# Side-chain preferences of a nanobody designed against beta-hydroxyacyl-ACP dehydratase

The target was beta-hydroxyacyl-ACP dehydratase from Thermodesulfobacteriota.

Target sequence: MLQMNMDETWHNISHESDTSRDEALAKACAETGSPWFSGHFPNDPILPGIAILSMVTGVIKHHESENGNKVRISAIKRVRFRLPVKPDDMLTISVYLPPQGDGRSYHFKVTLHDQTACTGIVSFELLP

Starting nanobody, numbered sequentially rather than by an antibody scheme: QLQLVESGGGLVQAGGSLRLSCTASGSTDFEGWFRQGPGKEREFVAVIFVEVGLTYYVDSVKGRFTISRDNAKNTLYLQMNSLKSEDTAVYYCAALKYTLDGPEIYWGKGTRVTVSS

Backbone model:
Amino acid sequence: MLQMNMDETWHNISHESDTSRDEALAKACAETGSPWFSGHFPNDPILPGIAILSMVTGVIKHHESENGNKVRISAIKRVRFRLPVKPDDMLTISVYLPPQGDGRSYHFKVTLHDQTACTGIVSFELLP
Amino acid sequence: QLQLVESGGGLVQAGGSLRLSCTASGSTDFEGWFRQGPGKEREFVAVIFVEVGLTYYVDSVKGRFTISRDNAKNTLYLQMNSLKSEDTAVYYCAALKYTLDGPEIYWGKGTRVTVSS
């Protein structure tokens, strides 16, 4: 069967290996040609906010799997988008569980060139 | 391998409506619709964040198209209302699934929509 030639990924995530159980750090990028940019602003493409949220949830799911957990995202809230993100921009994604929280709500911060691009909270449920 | 099967394409007059369906063979994190019109590049149409139901649409279809999902049937829908000739395209279902090796992308074979005047 001929596989559809859609080799391009929507985005890439590179996870840091030296994190703690309660926090994680990753780099992410949506390259020129990513489906996230198809048909959007042909002369000045901007990464949709939902794509940034997709990257953040990917970091959380990966980190929880390293901790031995399967998880389901249950809520996303208090999201603030502060900077536009363009193709090939390298994002740094930081997520952590607050020490006084319910242990089920990651706070996240996405930075671009050392400036805050997006912040918010992602809650999850453990799966059996 | 995750499989996506589209259906619901056809010929419809301008101003009309059509509903596309896409059934997934397994779980996904994001599902969406893309389209490619005659002589045009593929363009994004709409996406849904499966777990929480958040949606995003390209501006040209906002208010006319609605993406939704029946989680019990693993079926994605695109309700297309007030169709215009520029909506003529092959519509592709797409999915993103996070794995330990990173995100994996899956595409359906497409379903043709023709909007006539």
């Amino acid at each position: 069967m001929l596989q559809m030639n859609m080799d391009e990924t929507w985005h890439n995530i590179s996870h840091e290996s030296d994190t703690s159980r309660d926090e994680a750090l990753a780099k992410a990028c949506a390259e020129t040609g990513s489906p996230w940019f198809s048909g959007h602003f042909p002369n000045d493409p901007i990464l949709p906010g939902i794509a940034i949220l997709s990257m953040v949830t990917g970091v959380i799911k990966h980190h929880e799997s390293e901790n031995g957990n399967k998880v389901r995202i249950s809520a996303i809230k208090r999201v603030r988008f502060r900077l536009p993100v363009k193709p090939d921009d390298m994002l740094t994604i930081s997520v952590y569980l607050p020490p006084q929280g319910d242990g089920r709500s990651y706070h996240f911060k996405v930075t671009l060139h050392d400036q805050t691009a997006c912040t918010g909270i992602v809650s999850f449920e453990l799966l059996p | 391998q995750l499989q996506l099967v589209e259906s619901g394409g056809g010929l419809v007059q301008a101003g009309g409506s059509l509903r596309l369906s896409c059934t997934a063979s397994g779980s996904t994190d994001f599902e969406g619709w893309f389209r490619q019109g005659p002589g045009k590049e593929r363009e994004f149409v709409a996406v849904i964040f499966v777990e929480v139901g958040l949606t995003y649409y390209v501006d040209s279809v906002k208010g006319r198209f609605t993406i939704s999902r029946d989680n019990a049937k693993n079926t994605l829908y695109l309700q297309m209302n007030s169709l215009k000739s520029e909506d003529t395209a092959v519509y592709y279902c797409a999915a993103l699934k996070y794995t330990l090796d990173g995100p994996e992308i899956y595409w359906g074979k497409g379903t043709r929509v023709t909007v006539s005047s």

All structures and outcomes were computed, so they describe the predicted quality of an interface and rest on no experiment.

## 1. Leucine 96 to isoleucine

Binder Leu96, which lay against Trp10 in a target loop, was changed to its isomer isoleucine. Predicted affinity fell, and the starting design remained the current lead. Ile96 still reached Trp10, but binder Val47 lost that residue and binder Trp107 lost target Met4. Branching closer to the backbone may have disturbed the surrounding packing.

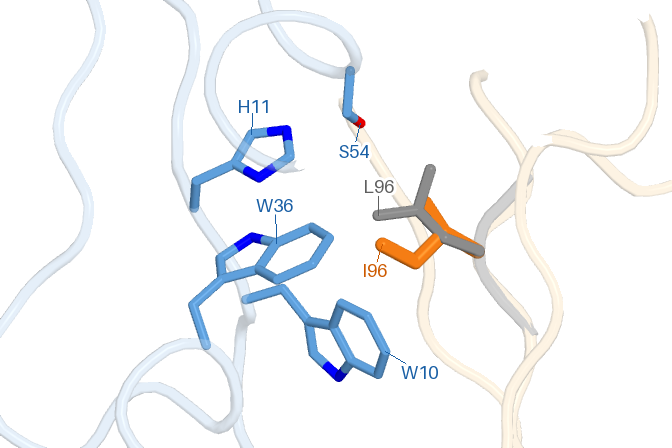
Leucine 96 (gray) to isoleucine (orange), with target Trp10, His11, Trp36 and Ser54 in blue. Only one of the repeated predictions is pictured each time, with dashes for its possible hydrogen bonds; a bond that most other predictions lack is treated as absent in the text.

## 2. Tyrosine 98 to threonine

Threonine replaced binder Tyr98, which hydrogen-bonded to target His11 and Ser54, including the Ser54 backbone, and covered Gly58 on a target helix. The calculation strongly disfavored the mutation. No reliable complex emerged, so new contacts could not be assigned. A short, beta-branched side chain may have been poorly shaped to lie along the helix.

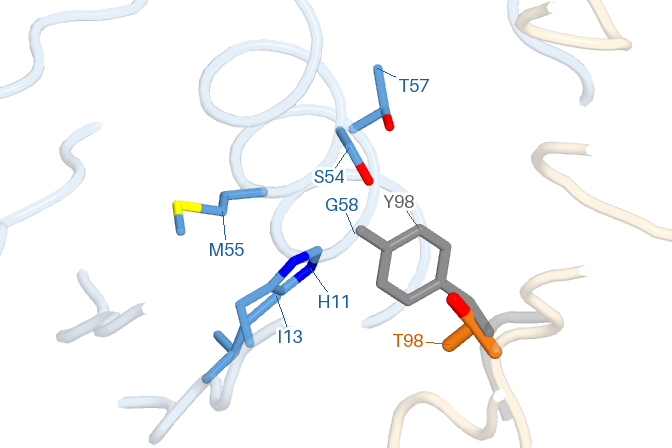
Tyrosine 98 to threonine, laid onto the earlier design's pose, near target His11, Ser54 and Gly58.

## 3. Leucine 54 to arginine and threonine 55 to serine

This step altered two peripheral binder residues: Leu54 grazed target Ile50, Leu53 and Ile76, while Thr55 just reached Ile50. Predicted affinity dropped sharply, and the nanobody could not be placed with confidence. A charged arginine would plausibly be ill suited to that aliphatic patch, although its effect could not be separated from that of the serine.

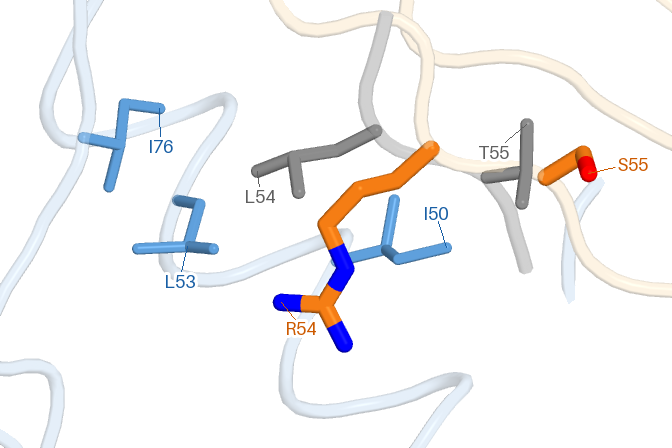
Leucine 54 to arginine and threonine 55 to serine, beside target Ile50, Leu53 and Ile76.

## 4. Leucine 96 to valine

Binder Leu96, in contact with target Trp10, was shortened to valine. The mutation was predicted to be highly deleterious and left the binding mode uncertain. Valine shares the beta branch of isoleucine but has one carbon fewer, so the two results suggested that both shape and reach mattered against the tryptophan ring.

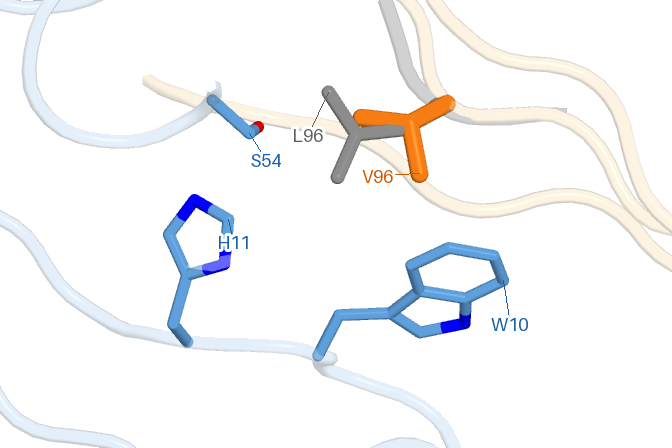
Leucine 96 to valine, with target Trp10, His11 and Ser54.

## 5. Glutamate 51 to glutamine

Binder Glu51 formed a salt bridge with target Lys61, rested against Arg72 and Ile73 on a target strand, and hydrogen-bonded to the Ile73 backbone. Its conversion to glutamine was disfavored by the calculation. Gln51 kept the hydrogen bond and the Arg72 contact but lost the salt bridge and the packing with Ile73; binder Val47 also parted from target Trp10. Since the two side chains are nearly the same size, the missing charge was the likeliest cause.

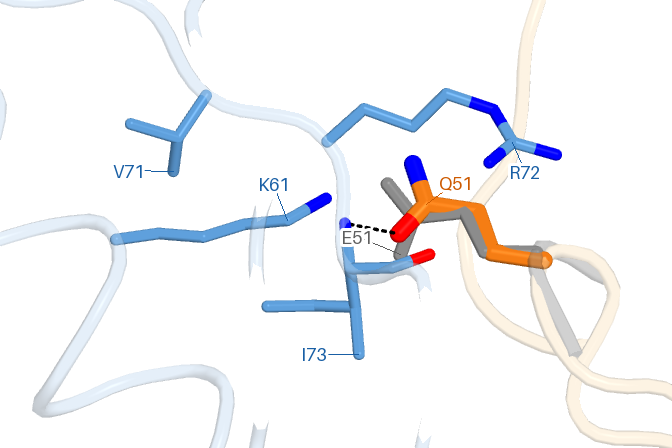
Glutamate 51 to glutamine, near target Lys61, Arg72 and Ile73.

## 6. Tyrosine 98 to tryptophan and proline 103 to glycine

Before this double mutation, binder Tyr98 spanned target His11, Ser54 and Gly58, and binder Pro103 lay at the edge of contact with His11. Predicted affinity fell steeply, with no trustworthy arrangement of the two chains. The larger ring may have crowded the helix, or glycine may have loosened the binder loop.

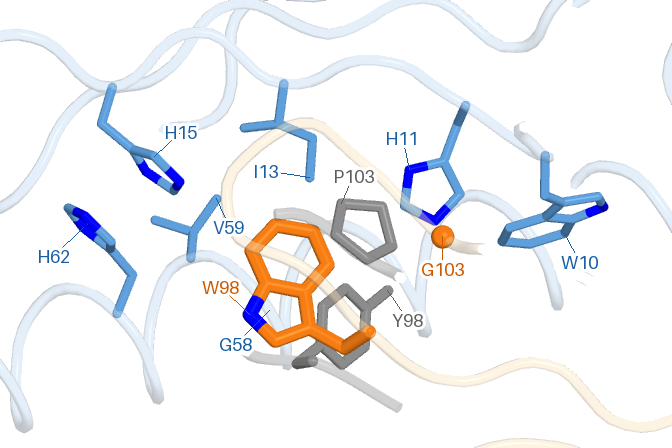
Tyrosine 98 to tryptophan and proline 103 to glycine, with target residues including His11, Ile13, Gly58 and His62.

## 7. Valine 47 to isoleucine and leucine 96 to valine

Binder Val47, set among target Trp10, Trp36 and Ile50, gained a carbon, while binder Leu96, beside Trp10, lost one. The pair was strongly disfavored and gave no dependable model of the complex. Val96 had done the same alone, so the result showed only that Ile47 did not compensate.

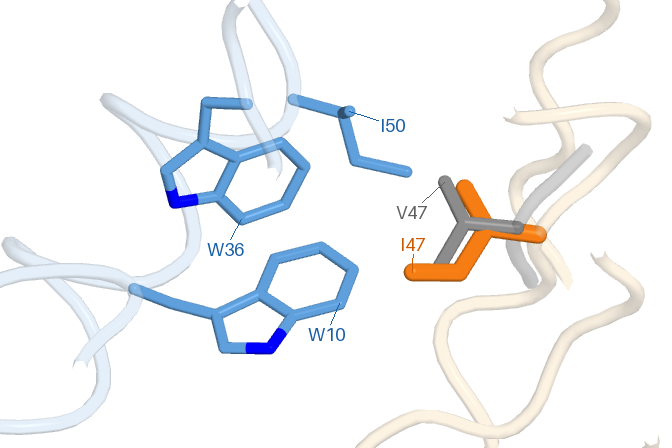
Valine 47 to isoleucine, among target Trp10, Trp36 and Ile50.

## 8. Phenylalanine 49 to leucine

Leucine replaced binder Phe49, whose ring touched target Ile50 and Thr57 on the helix and Ile73 and Ile76 on the strand. Predicted affinity rose, and this variant became the current lead.

Leu49 itself made only glancing contacts, and binder Val47 lost target Trp10. However, binder Phe30, Val52 and Ala94 gained contacts with target Trp36, Ala75 and Trp10, respectively. Removing the bulky ring probably allowed other parts of the nanobody to settle closer.

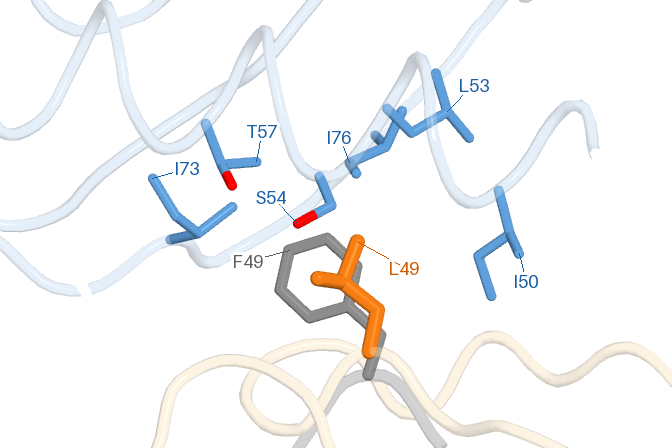
Phenylalanine 49 to leucine, near target Ile50, Ser54, Thr57, Ile73 and Ile76.

## 9. Proline 103 to tyrosine and isoleucine 105 to leucine

In the current lead, binder Pro103 touched target His11, and binder Ile105 lay on target Thr9 and Trp10. Mutating both was predicted to be severely deleterious. The placement of the nanobody became too uncertain for contacts to explain the loss or assign it to either mutation.

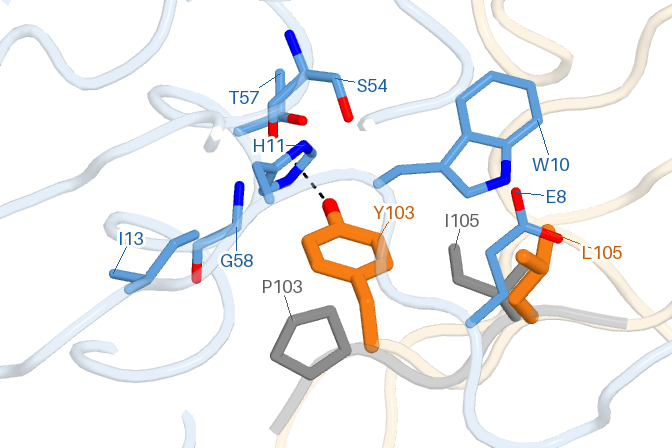
Proline 103 to tyrosine and isoleucine 105 to leucine, with target residues including Glu8, Trp10 and His11.

## 10. Valine 47 to threonine and tyrosine 98 to lysine

Binder Val47 touched target Ile50, while binder Tyr98 kept its hydrogen bonds and lay against target Ile13, Ser54 and Gly58. With threonine and lysine in their places, predicted affinity fell markedly, and no credible binding mode was found. A hydroxyl in a hydrophobic patch could have contributed, as could a positive charge near target Lys61.

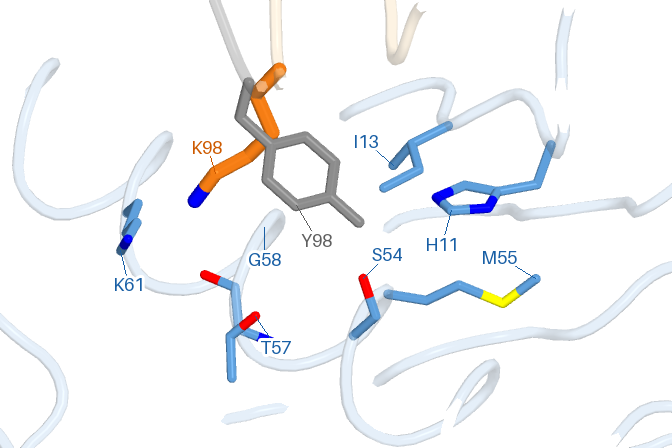
Tyrosine 98 to lysine, superimposed on the earlier design's pose, near target His11, Ser54, Gly58 and Lys61.

## 11. Glutamate 51 to aspartate and isoleucine 105 to serine

This step shortened binder Glu51, the partner of target Lys61, and put serine in place of binder Ile105, which covered target Thr9 and Trp10. The calculation strongly favored the pair, and both joined Leu49 in the current lead.

Asp51 preserved the salt bridge and the strand contacts. Ser105 still touched Trp10 and added a hydrogen bond to the backbone of target Glu8, while binder Arg42 gained one to target Ser38. A shorter acid may have made the same interactions with less flexibility to lose, and a smaller residue may have fitted the target loop better. Neither mutation was examined alone.

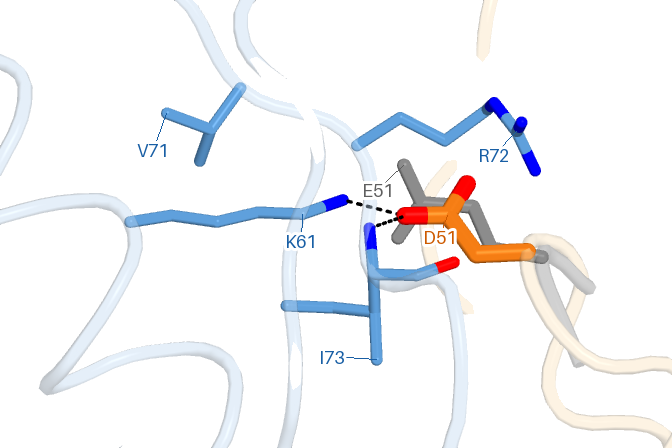
Glutamate 51 to aspartate, beside target Lys61, Arg72 and Ile73.

## 12. Leucine 49 to valine

Binder Leu49, now resting on target Ser54, was reduced to valine. Predicted affinity declined, so leucine was retained. Val49 contacted target Ile50 instead, and binder Phe30 lost its packing with target Trp10, Trp36 and Ile50. Leucine apparently offered a useful middle size, less bulky than phenylalanine but with more reach than valine.

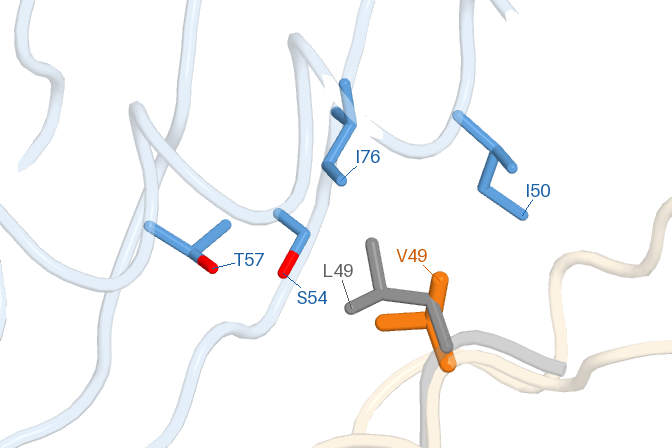
Leucine 49 to valine, with target Ile50, Ser54, Thr57 and Ile76.

## 13. Phenylalanine 30 to leucine and serine 105 to glycine

Binder Phe30 contacted target Trp10, Trp36, Ile50 and Ser54, while binder Ser105 engaged target Glu8 and Trp10. Making both smaller was predicted to be beneficial, and the two mutations were carried into the current lead.

Leu30 kept only the tryptophans, and Gly105 gave up the serine's hydrogen bond. Binder Ala95 gained a backbone hydrogen bond to Trp10, and binder Leu49 reached Ile50. Binder Phe44 exchanged target His40 and Pro48 for Trp36, while binder Tyr56 lost a hydrogen bond to His40. Reduced bulk may have improved the fit around the tryptophans, though the benefit could be credited only to the pair.

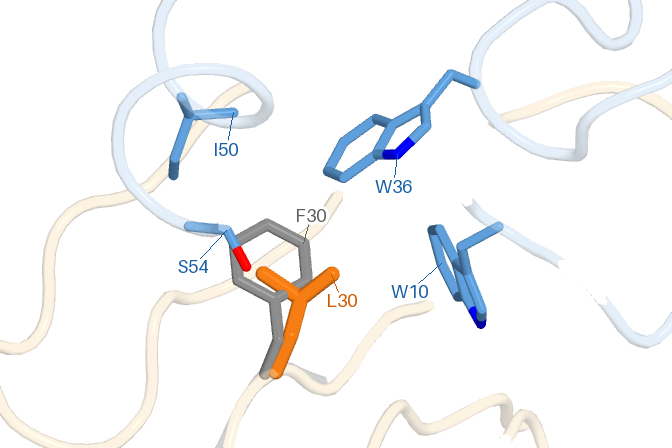
Phenylalanine 30 to leucine, among target Trp10, Trp36, Ile50 and Ser54.

## 14. Aspartate 51 to isoleucine and proline 103 to tyrosine

Binder Asp51 linked target Lys61 with Arg72 and Ile73, and binder Pro103 sat against target His11 and Ile13. Their joint replacement was heavily disfavored by the calculation.

Tyr103 packed against target Trp10 and His11 and hydrogen-bonded to their backbones, and binder Tyr92 and Trp107 gained contacts. Ile51, however, only brushed Ile73, and binder Val47 and Ala95 lost their interactions with Trp10. Losing the acid's salt bridge and hydrogen bond probably outweighed the gains, although Tyr103, also present in step 9, may have carried its own cost.

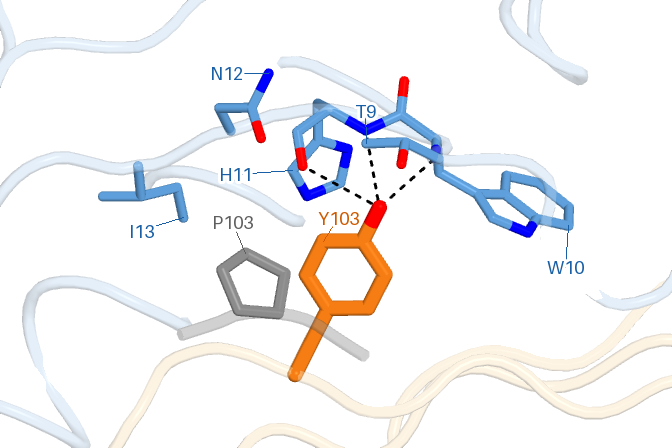
Proline 103 to tyrosine, alongside target Thr9 through Ile13.

## 15. Tyrosine 98 to histidine

Histidine replaced binder Tyr98, which hydrogen-bonded to target His11 and Ser54 and also touched Ile13 and Gly58. The mutation was predicted to be neutral and was not adopted. His98 retained only the bond to the Ser54 backbone and the contact with Gly58, suggesting that the tyrosine's other interactions were dispensable in this background.

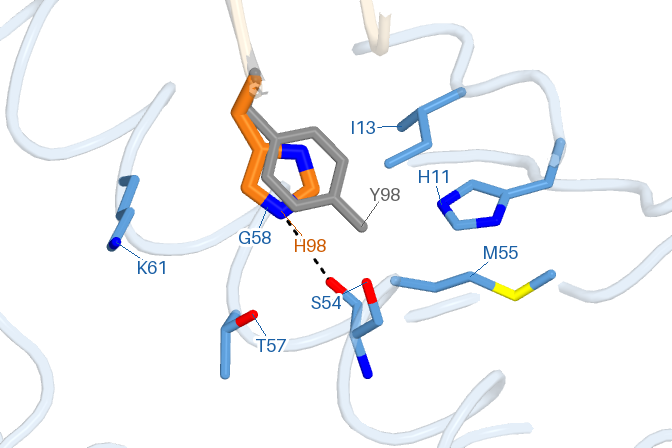
Tyrosine 98 to histidine, near target His11, Ile13, Ser54 and Gly58.

## 16. Alanine 94 to valine and tyrosine 98 to aspartate

Binder Ala94, against target Trp10, was enlarged to valine, and binder Tyr98, between target His11 and the helix, became aspartate. Predicted affinity was essentially unchanged, and the current lead was kept.

The nanobody shifted on the target. Val94 still met Trp10, whereas Asp98 only skimmed target Gly58 and Lys61. Binder Leu100 gained a backbone hydrogen bond to target His15 and contact with target His62, and binder Asp101 paired its backbone with that of target Ile13. These interactions may have offset the loss of the tyrosine and of some tryptophan packing by binder Leu30 and Val47.

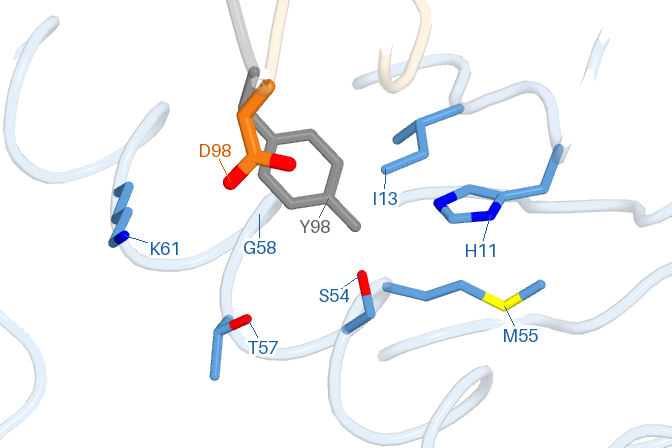
Tyrosine 98 to aspartate, with target His11, Ser54, Gly58 and Lys61.

## The resulting design and the target's preferences

The design from step 13 ranked highest, with a predicted affinity far above that of the start and a confidently modelled interface. It carried phenylalanine 30 to leucine, phenylalanine 49 to leucine, glutamate 51 to aspartate and isoleucine 105 to glycine.

Final sequence: QLQLVESGGGLVQAGGSLRLSCTASGSTDLEGWFRQGPGKEREFVAVILVDVGLTYYVDSVKGRFTISRDNAKNTLYLQMNSLKSEDTAVYYCAALKYTLDGPEGYWGKGTRVTVSS

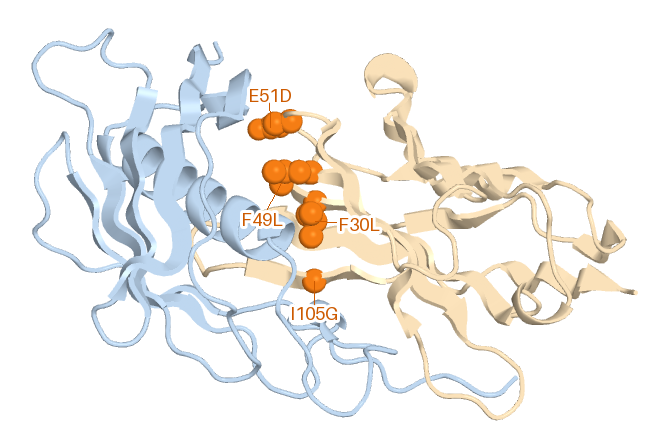
The final complex, with the target in pale blue, the binder in pale orange and the side chains that differ from the start as orange spheres.

The predictions favored a close hydrophobic fit around target Trp10, Trp36 and Ile50, supplied by binder Leu30, Phe34, Phe44, Val47, Leu49, Tyr56, Ala94 and Leu96. Leucine was the preferred residue among those tried at binder positions 49 and 96. Leucine at 30 and serine or glycine at 105 also appeared in favored designs, though only through paired mutations.

Beside this patch, the calculation favored an acid at binder position 51, which shared target Lys61 with binder Asp29 and bonded to the backbone of target Ile73. Binder Tyr98 bridged the target loop and helix. Histidine matched it in the final background, as did aspartate together with Val94 in a shifted pose.

The clearest changes to avoid, according to the predictions, were beta-branched residues at binder positions 49, 96 and 98 and loss of the charge at 51. Arginine at 54, threonine at 47, lysine or tryptophan at 98 and replacement of Pro103 were suspect as well, but occurred only in disfavored pairs. Overall, the predictions favored compact side chains that preserved the salt bridges and let the nanobody fit closely around the target's tryptophans.